Mutating a nanobody against a Eubacteriales N-acetyltransferase

The starting design is a nanobody (VHH) that sits against helices and neighbouring loops of an N-acetyltransferase from Eubacteriales, using all three CDRs and part of its framework.

Target sequence: MILKDDKVLLRAIEEEDAQILMDLINDPEVENAVYGWSYPVSLSAQKKWIANLNNDSTVRYAIEFEKRMVGVAIISSIDMKNRTANMNIKLLKSARGKGIATRVVNLLIQYCFEELNLHCLTANVIERNRGSRKLWEKLGFLQDGVLRDRIYKNGKYHNVIAYSLLKEECYERNW

Starting nanobody: EVQLVESGGGLVQAGGSLRLSCVASGIDTRFPIRAWYRQPPGNERDWVATILTRGTNYADSVKGRFTVSRDNAKNTLYLQMNSLEPEDTATYYCWDQKSGIWGQGTLVTVSS

The two are predicted to dock like this:
């Protein structure tokens, strides 16, 4: 399902997006800000990955702003029994600080709770990444805890903040 | 059509208090997440607080001084601002998360 507001469009990933996806994956600032890590990815590997996308437990969106792809949003680890999923967003450096991530996550919250009928959405953030922490907090996510020393980067260990949002925190019942 | 109308802004001395209101119409009452933002003169709009059906998140700069509440029967969001500082001078905006619509804003000026 395509999602949009007056500024952003969330659409399927297309082959033409391969360069931007490669730039996101290979960006050292993105690598330093995320929980995991990756090997450098070639353009040809990225194009093959796009051609063979399988979304069994993962929904991936290309983010468009001003008719250009500027990032990717991922709903991963979709668990239909427990009705939970994890959220991740990555933007090109040039697209940060413009309220784009806020709009995208807001659309995905509504999609996850209304269309996918999920109960709980999660996000994990390196503790020192204050920009990412502010993103989740302003959209109503609450801190579940601190995962000590989960990320080793730049010669030292970092904590990860675990965030969550429950459907009942977002929606009123008819009472 | 979604409409948000802020009121209650004005001039107040440092250390004083002020209560802002945001009356909403046309909103989806089943998804009642709303927020306050503020725009200091010559600066970007900055997040202040968000209220959910249960729970409220505050920006670090206002924790302990500002309180958000709402009256669902009146579709009104409130911002109680205590211990005001000159740095709190800004136009304050109400935001409806479902629609992404902003109010027109209300000016708060904190003087020493």
């Amino acid at each position: 399902m395509i999602l949009k507001d007056d500024k952003v469009l969330l659409r399927a990933i297309e082959e033409e997006d391969a360069q931007i996806l490669m730039d996101l994956i290979n960006d050292p600032e993105v690598e330093n800000a995320v929980y995991g890590w990756s090997y450098p990815v070639s353009l040809s590997a990225q194009k093959k990955w796009i051609a063979n996308l399988n979304n069994d437990s993962t929904v991936r969106y290309a983010i468009e702003f001003e008719k250009r792809m500027v990032g990717v949003a991922i709903i991963s680890s979709i668990d239909m029994k427990n009705r939970t999923a994890n959220m991740n967003i990555k933007l090109l450096k040039s697209a940060r600080g413009k309220g784009i991530a806020t709009r995208v996550v807001n659309l995905l919250i509504q999609y996850c709770f209304e269309e996918l009928n999920l109960h709980c959405l999660t996000a994990n953030v390196i503790e020192r990444n204050r920009g990412s922490r502010k993103l989740w907090e302003k959209l109503g996510f609450l801190q579940d805890g601190v995962l000590r020393d989960r990320i080793y980067k730049n010669g030292k260990y970092h904590n990860v903040i675990a965030y969550s949002l429950l459907k009942e925190e977002c929606y009123e019942r008819n009472w | 059509e979604v409409q948000l109308v802020e009121s209650g802004g004005g001039l107040v001395q440092a250390g004083g208090s002020l209560r802002l209101s945001c009356v909403a119409s046309g909103i989806d009452t089943r998804f009642p997440i709303r927020a306050w933002y503020r725009q200091p003169p010559g600066n970007e709009r900055d997040w202040v607080a968000t209220i959910l059906t249960r729970g409220t998140n505050y920006a670090d700069s206002v924790k302990g001084r500002f309180t958000v509440s709402r009256d669902n029967a009146k579709n009104t969001l409130y911002l109680q601002m205590n211990s005001l500082e000159p740095e709190d001078t800004a136009t304050y905006y109400c935001w409806d998360q479902k629609s992404g619509i902003w109010g027109q804003g209300t000016l708060v000026t904190v003087s020493s």

Residues are numbered sequentially along each chain, not by an antibody scheme. CDR1 lies along the target's C170 to E172, and CDR2 spans its E137 to F141 and E168 to E172. CDR3 reaches target N106 and E114, while framework residues D46 and W47 meet the target helix carrying K134.

All structures and outcomes here are computed, and none has been confirmed by experiment. Each trial mutates the incumbent, the best nanobody so far, and is compared with it.

1. What does F31L+Q97L do, given that binder F31 rests on target Q110, C170 and Y171, and binder Q97 hydrogen-bonds to target N106? Prediction: the variant is a far poorer predicted binder, and the starting design remains the incumbent. The leucines keep the same neighbours, but position 97 loses its side-chain hydrogen bond, and binder T53 loses its bond to the backbone of target E168. Lost polar contacts and a smaller side chain at 31 may both contribute.

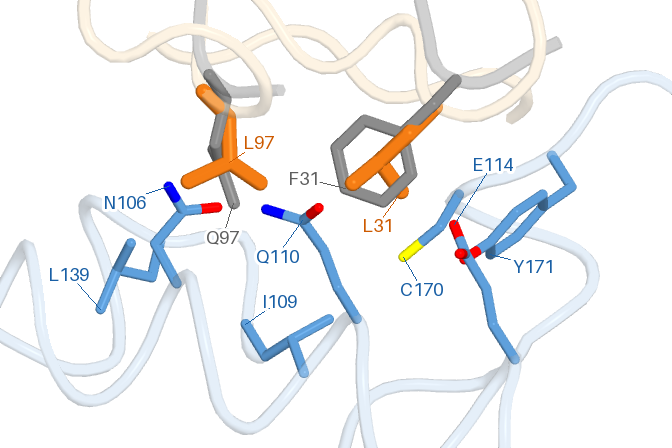
F31L+Q97L near target N106, Q110, C170 and Y171, with old side chains in gray, new ones in orange and target residues in blue. Here and below, any dashes link polar atoms that lie close in one sampled model; the description keeps to bonds found in a majority of the models.

2. Binder Q97 both lies against target N106 and hydrogen-bonds to it, so what happens with the aromatic ring of Q97F? Prediction: this is a poorer predicted binder and is not kept. F97 retains the backbone bond and adds packing against target I109 and L139, but its side chain cannot hydrogen-bond as glutamine does. The extra hydrophobic contact apparently does not repay that loss.

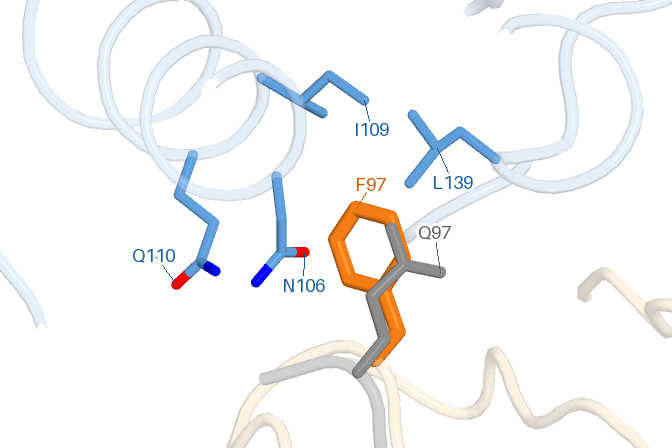
Q97F beside target N106, I109, Q110 and L139.

3. How does P32E+N57G fare, when binder P32 leans on target E172 and binder N57 hydrogen-bonds to the target backbone at E137 and F141? Prediction: the pair gives a much poorer predicted binder, so the incumbent stands. E32 gains a backbone bond to target C170 but puts a negative charge near E172, and G57 makes no lasting contact. Charge repulsion, the missing asparagine bonds or both could be responsible.

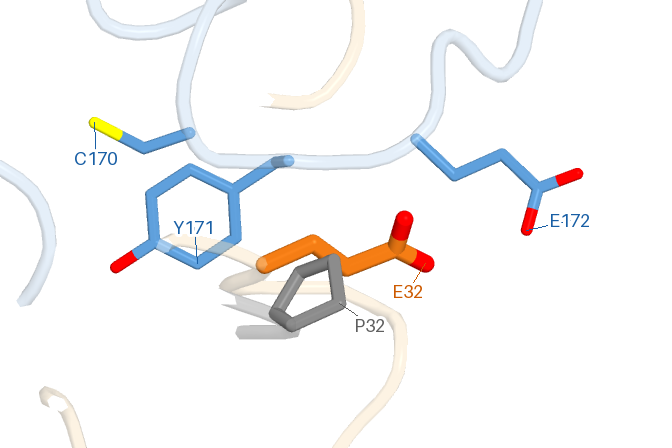
P32E next to target C170, Y171 and E172.

4. Binder T29 only grazes target E172, whereas F31 sits against target Q110, C170 and Y171. What follows from T29S+F31L? Prediction: a poorer predicted binder, which is set aside. S29 remains peripheral, L31 loses Q110, and binder T53 no longer packs against target Y171 and E172, although binder P32 and T50 gain some packing. Removing the ring is the likelier cause, but the serine is not tested separately.

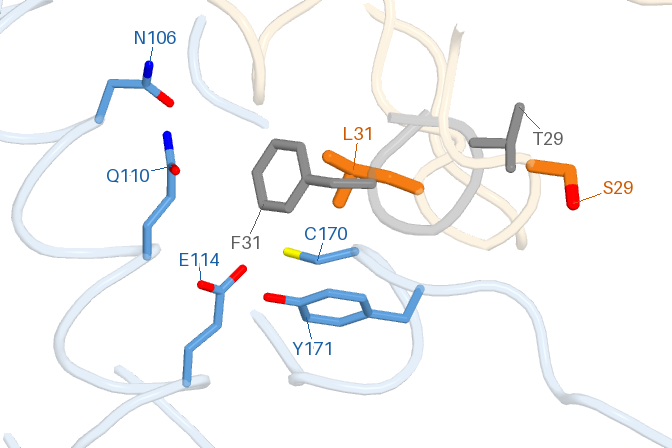
T29S+F31L with target Q110, C170 and Y171 among the residues shown.

5. The small binder residue T50 hydrogen-bonds to the backbone of target K138. What of T50Y, which carries its hydroxyl on a long aromatic side chain? Prediction: it is a far poorer predicted binder, and threonine stays. The nanobody can no longer be placed reliably, so no new contacts can be assigned. Tyrosine may simply be too large this close to the target backbone.

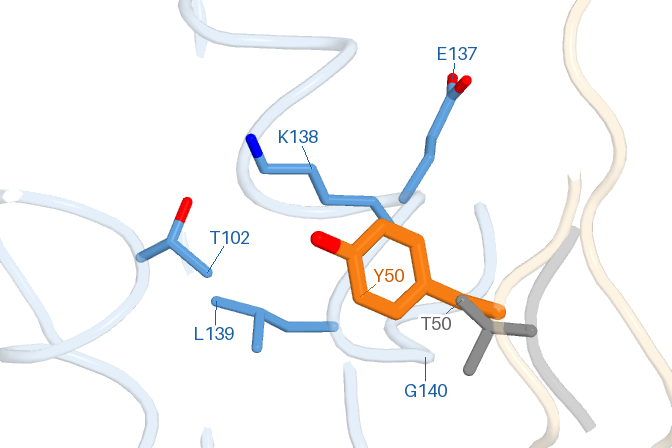
T50Y laid onto the earlier design's pose, near target E137, K138, L139 and G140.

6. And what if T50W replaces the same threonine, bonded to the backbone of target K138, with an indole? Prediction: this too is a far poorer predicted binder and is dropped. Again no dependable pose emerges. Both aromatic results fit a tight site that suits a short polar side chain.

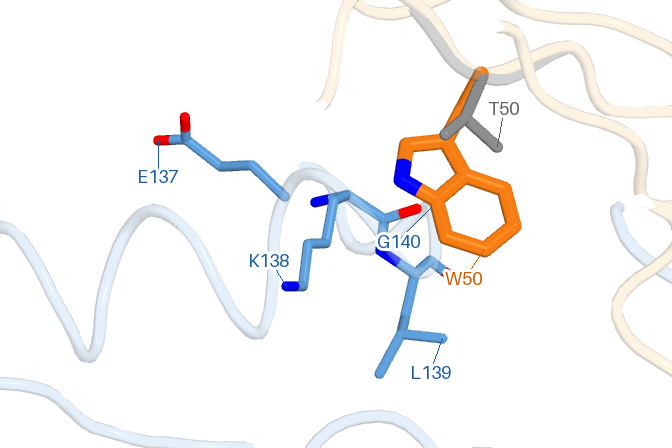
T50W laid onto the earlier design's pose, beside target E137 through G140.

7. Binder T53 hydrogen-bonds to the backbone of target E168 and E169 and lies against E169, Y171 and E172, while binder K98 forms a salt bridge with target E114. What does T53I+K98R bring? Prediction: the variant is a better predicted binder and becomes the incumbent, carrying both mutations forward. I53 gives up the hydroxyl's bonds but keeps the backbone pairing with E169 and extends its packing to target C170. R98 keeps the salt bridge and adds hydrogen bonds to target Q110. Fuller packing or arginine's wider bonding reach could explain the gain, and the trial cannot separate them.

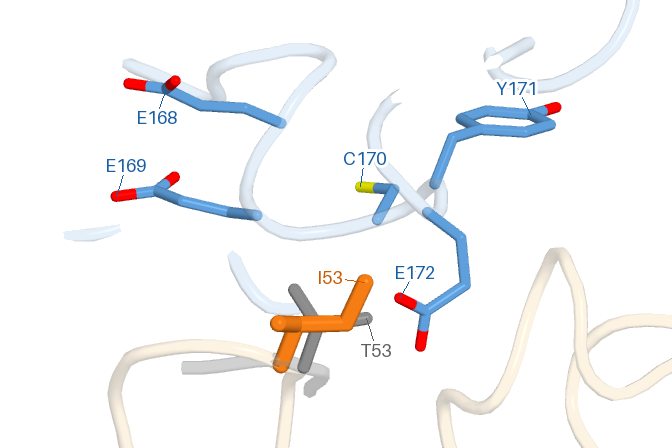
T53I against the target stretch from E168 to E172.

8. Binder R30 pairs backbone to backbone with target E172 and now also rests on W175, while F31 still meets target Q110, C170 and Y171. Where does R30D+F31I lead? Prediction: to a far poorer predicted binder, leaving the incumbent in place. D30 touches target R173 instead, and I31 merely brushes W175. Binder I53 loses its hold on target E169, and binder D46 its salt bridge with target K134. Such distant losses suggest that the whole nanobody shifts.

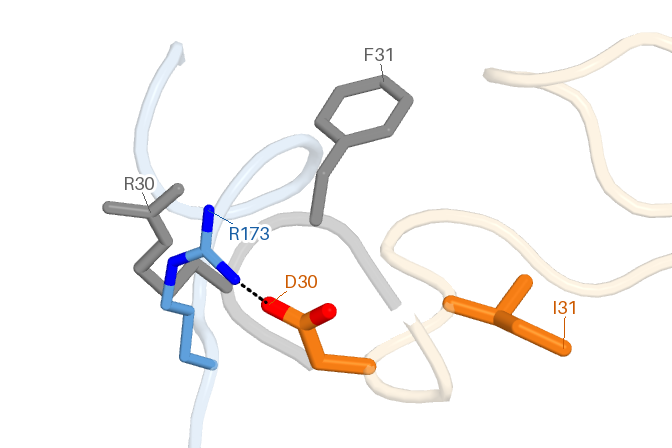
R30D+F31I near target R173, with the old binder laid onto the new pose.

9. What about R30Y+N57Q, where binder R30 contacts target E172 and W175, and binder N57 touches target E137 and bonds to the backbone there and at F141? Prediction: the result is a much poorer predicted binder and is discarded. Its placement is too uncertain for contacts to explain why. The longer glutamine might misplace its amide, but the tyrosine could equally be at fault.

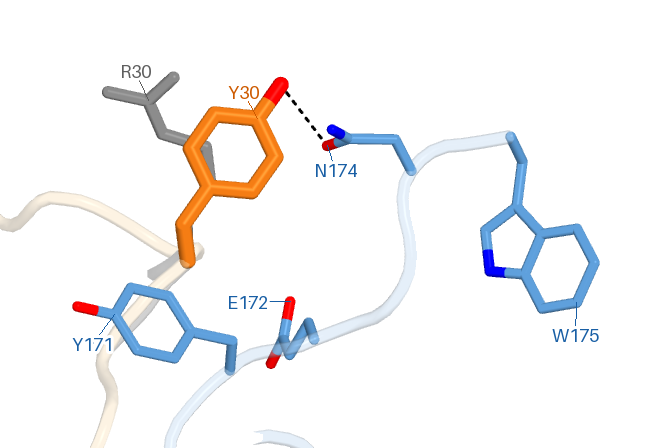
R30Y with target Y171, E172, N174 and W175.

10. Binder F31 covers target Q110, C170 and Y171, and binder R54 lies along target E168 in a salt bridge. How does F31I+R54Y compare? Prediction: it is a far poorer predicted binder than the incumbent, which stays. Y54 hydrogen-bonds to E168 and packs against target L166, E168 and E169, but offers no charge. I31 only skims target R173, and binder R30 and I53 lose their backbone pairings. The resemblance to trial 8 suggests that F31I unsettles the pose, though the lost salt bridge may also count.

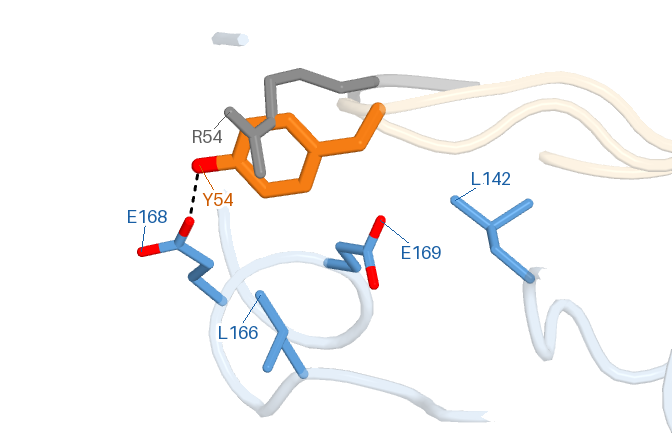
R54Y near target L142, L166, E168 and E169, with the old binder laid onto the new pose.

11. What happens when R30Y+F31W puts large aromatics where binder R30 meets target E172 and W175, and F31 meets target Q110, C170 and Y171? Prediction: a far poorer predicted binder results, and neither mutation is kept. W31 retains those neighbours and adds target I109. Y30 rests on Y171 and W175 but lacks the backbone bond to E172. That bond may matter more than the added surface, or the tryptophan may fit awkwardly.

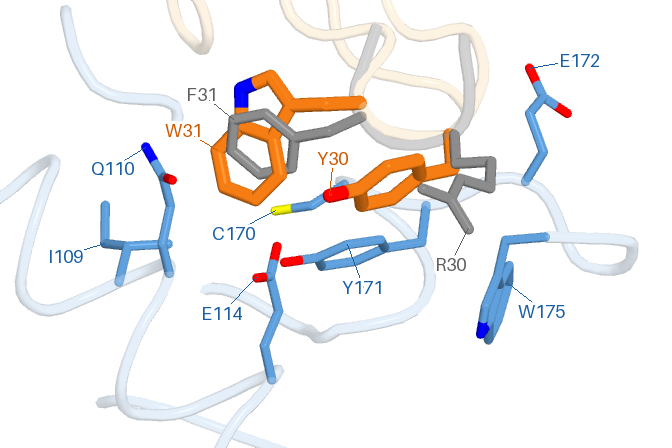
R30Y+F31W among target I109, Q110, C170, Y171, E172 and W175.

12. Binder L52 nestles against target G140 and E169. What does moving its branch point with L52I do? Prediction: the isomer is a poorer predicted binder, so leucine stays. I52 keeps these contacts and adds target L142, while binder P32 gains packing with target C170 and binder R54 loses packing with target E168. These small changes do not clearly explain the outcome.

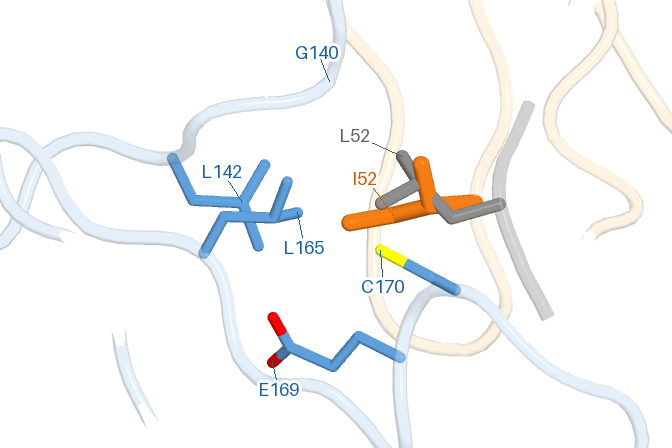
L52I beside target G140, L142, L165 and E169.

13. Binder R54 offers target E168 both packing and an opposite charge. What is the effect of R54L? Prediction: the variant is a much poorer predicted binder and is not adopted. L54 packs against target E168 and E169, but the salt bridge is gone. A hydrophobic side chain probably serves this acidic patch less well than a positive one, which also fits trial 10.

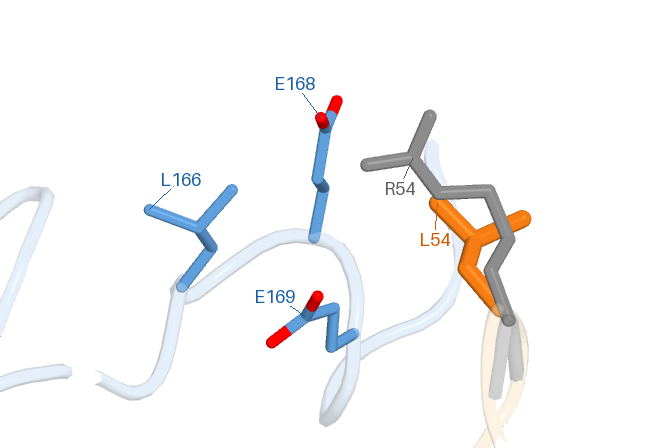
R54L facing target L166, E168 and E169.

14. Binder G55 has no side chain and no consistent contact with the target. What comes of G55R? Prediction: it is a better predicted binder and takes over as the incumbent. R55 forms a salt bridge with target E169, hydrogen-bonds to the backbone of G140 and lies against L142. Binder R54 and N57 lose some packing, but arginine seems to outweigh this by using both its charged tip and its long stem.

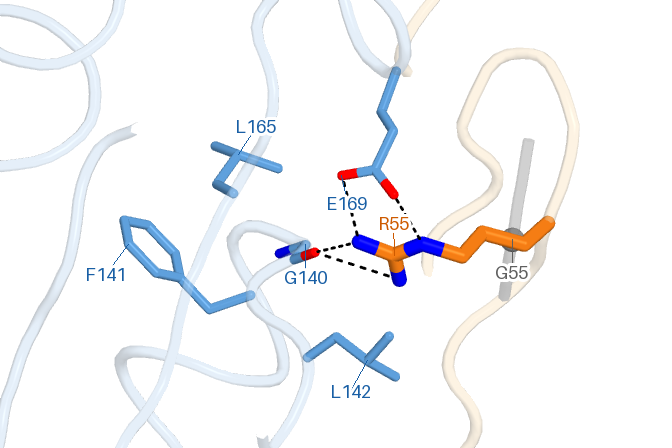
G55R among target G140, F141, L142, L165 and E169.

15. Binder Q97 still touches target N106 and bonds to it through both backbone and side chain. What does Q97L do on its own? Prediction: it makes a poorer predicted binder, and the incumbent is unchanged. L97 keeps the packing and the backbone bond but not the side-chain bond. Binder W95 also loses contact with target L139, and binder R98 its backbone bond to target Q110. Together with Q97F, this points to the value of the glutamine amide.

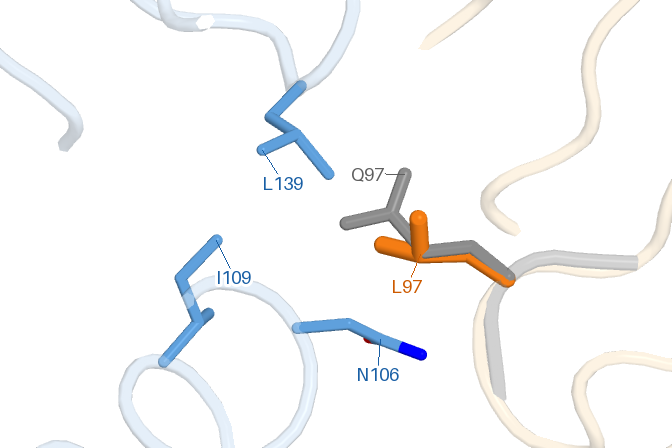
Q97L beside target N106, I109 and L139.

The best design overall is the incumbent from trial 14, which carries T53I+G55R+K98R. It is a far better predicted binder than the starting nanobody, and its interface is modelled with confidence.

Final nanobody: EVQLVESGGGLVQAGGSLRLSCVASGIDTRFPIRAWYRQPPGNERDWVATILIRRTNYADSVKGRFTVSRDNAKNTLYLQMNSLEPEDTATYYCWDQRSGIWGQGTLVTVSS

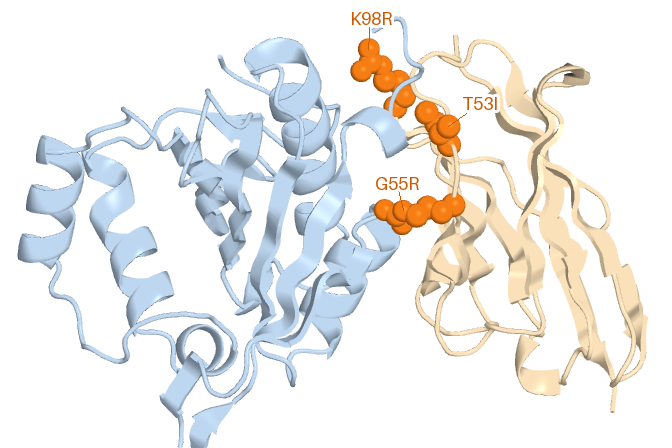
The whole final complex, with the target in pale blue, the binder in pale orange and the side chains of I53, R55 and R98 as orange spheres.

What, then, does this target want from a binder? The predictions favor positive side chains facing its glutamates: binder R55 at target E169 and binder R98 at target E114. They also favor arginine over leucine at binder 54, although its salt bridge with target E168 is not among the final design's steady contacts. Hydrophobic F31, L52 and I53 suit the target stretch around E169 to Y171, with binder positions 30 and 53 pairing backbone to backbone with target E172 and E169. The support for F31, I53 and R98 comes only from paired mutations.

The predictions also favor keeping the binder's polar contacts: T50 and N57 for the target backbone between E137 and F141, and Q97 for target N106. Binder D46, W47 and W95 contact the target's helices, but no trial tests them. The changes to avoid appear to be bulky aromatics at binder 50, isoleucine at 52, hydrophobic replacements at 54 or 97, and CDR1 mutations that break the backbone pairing with target E172.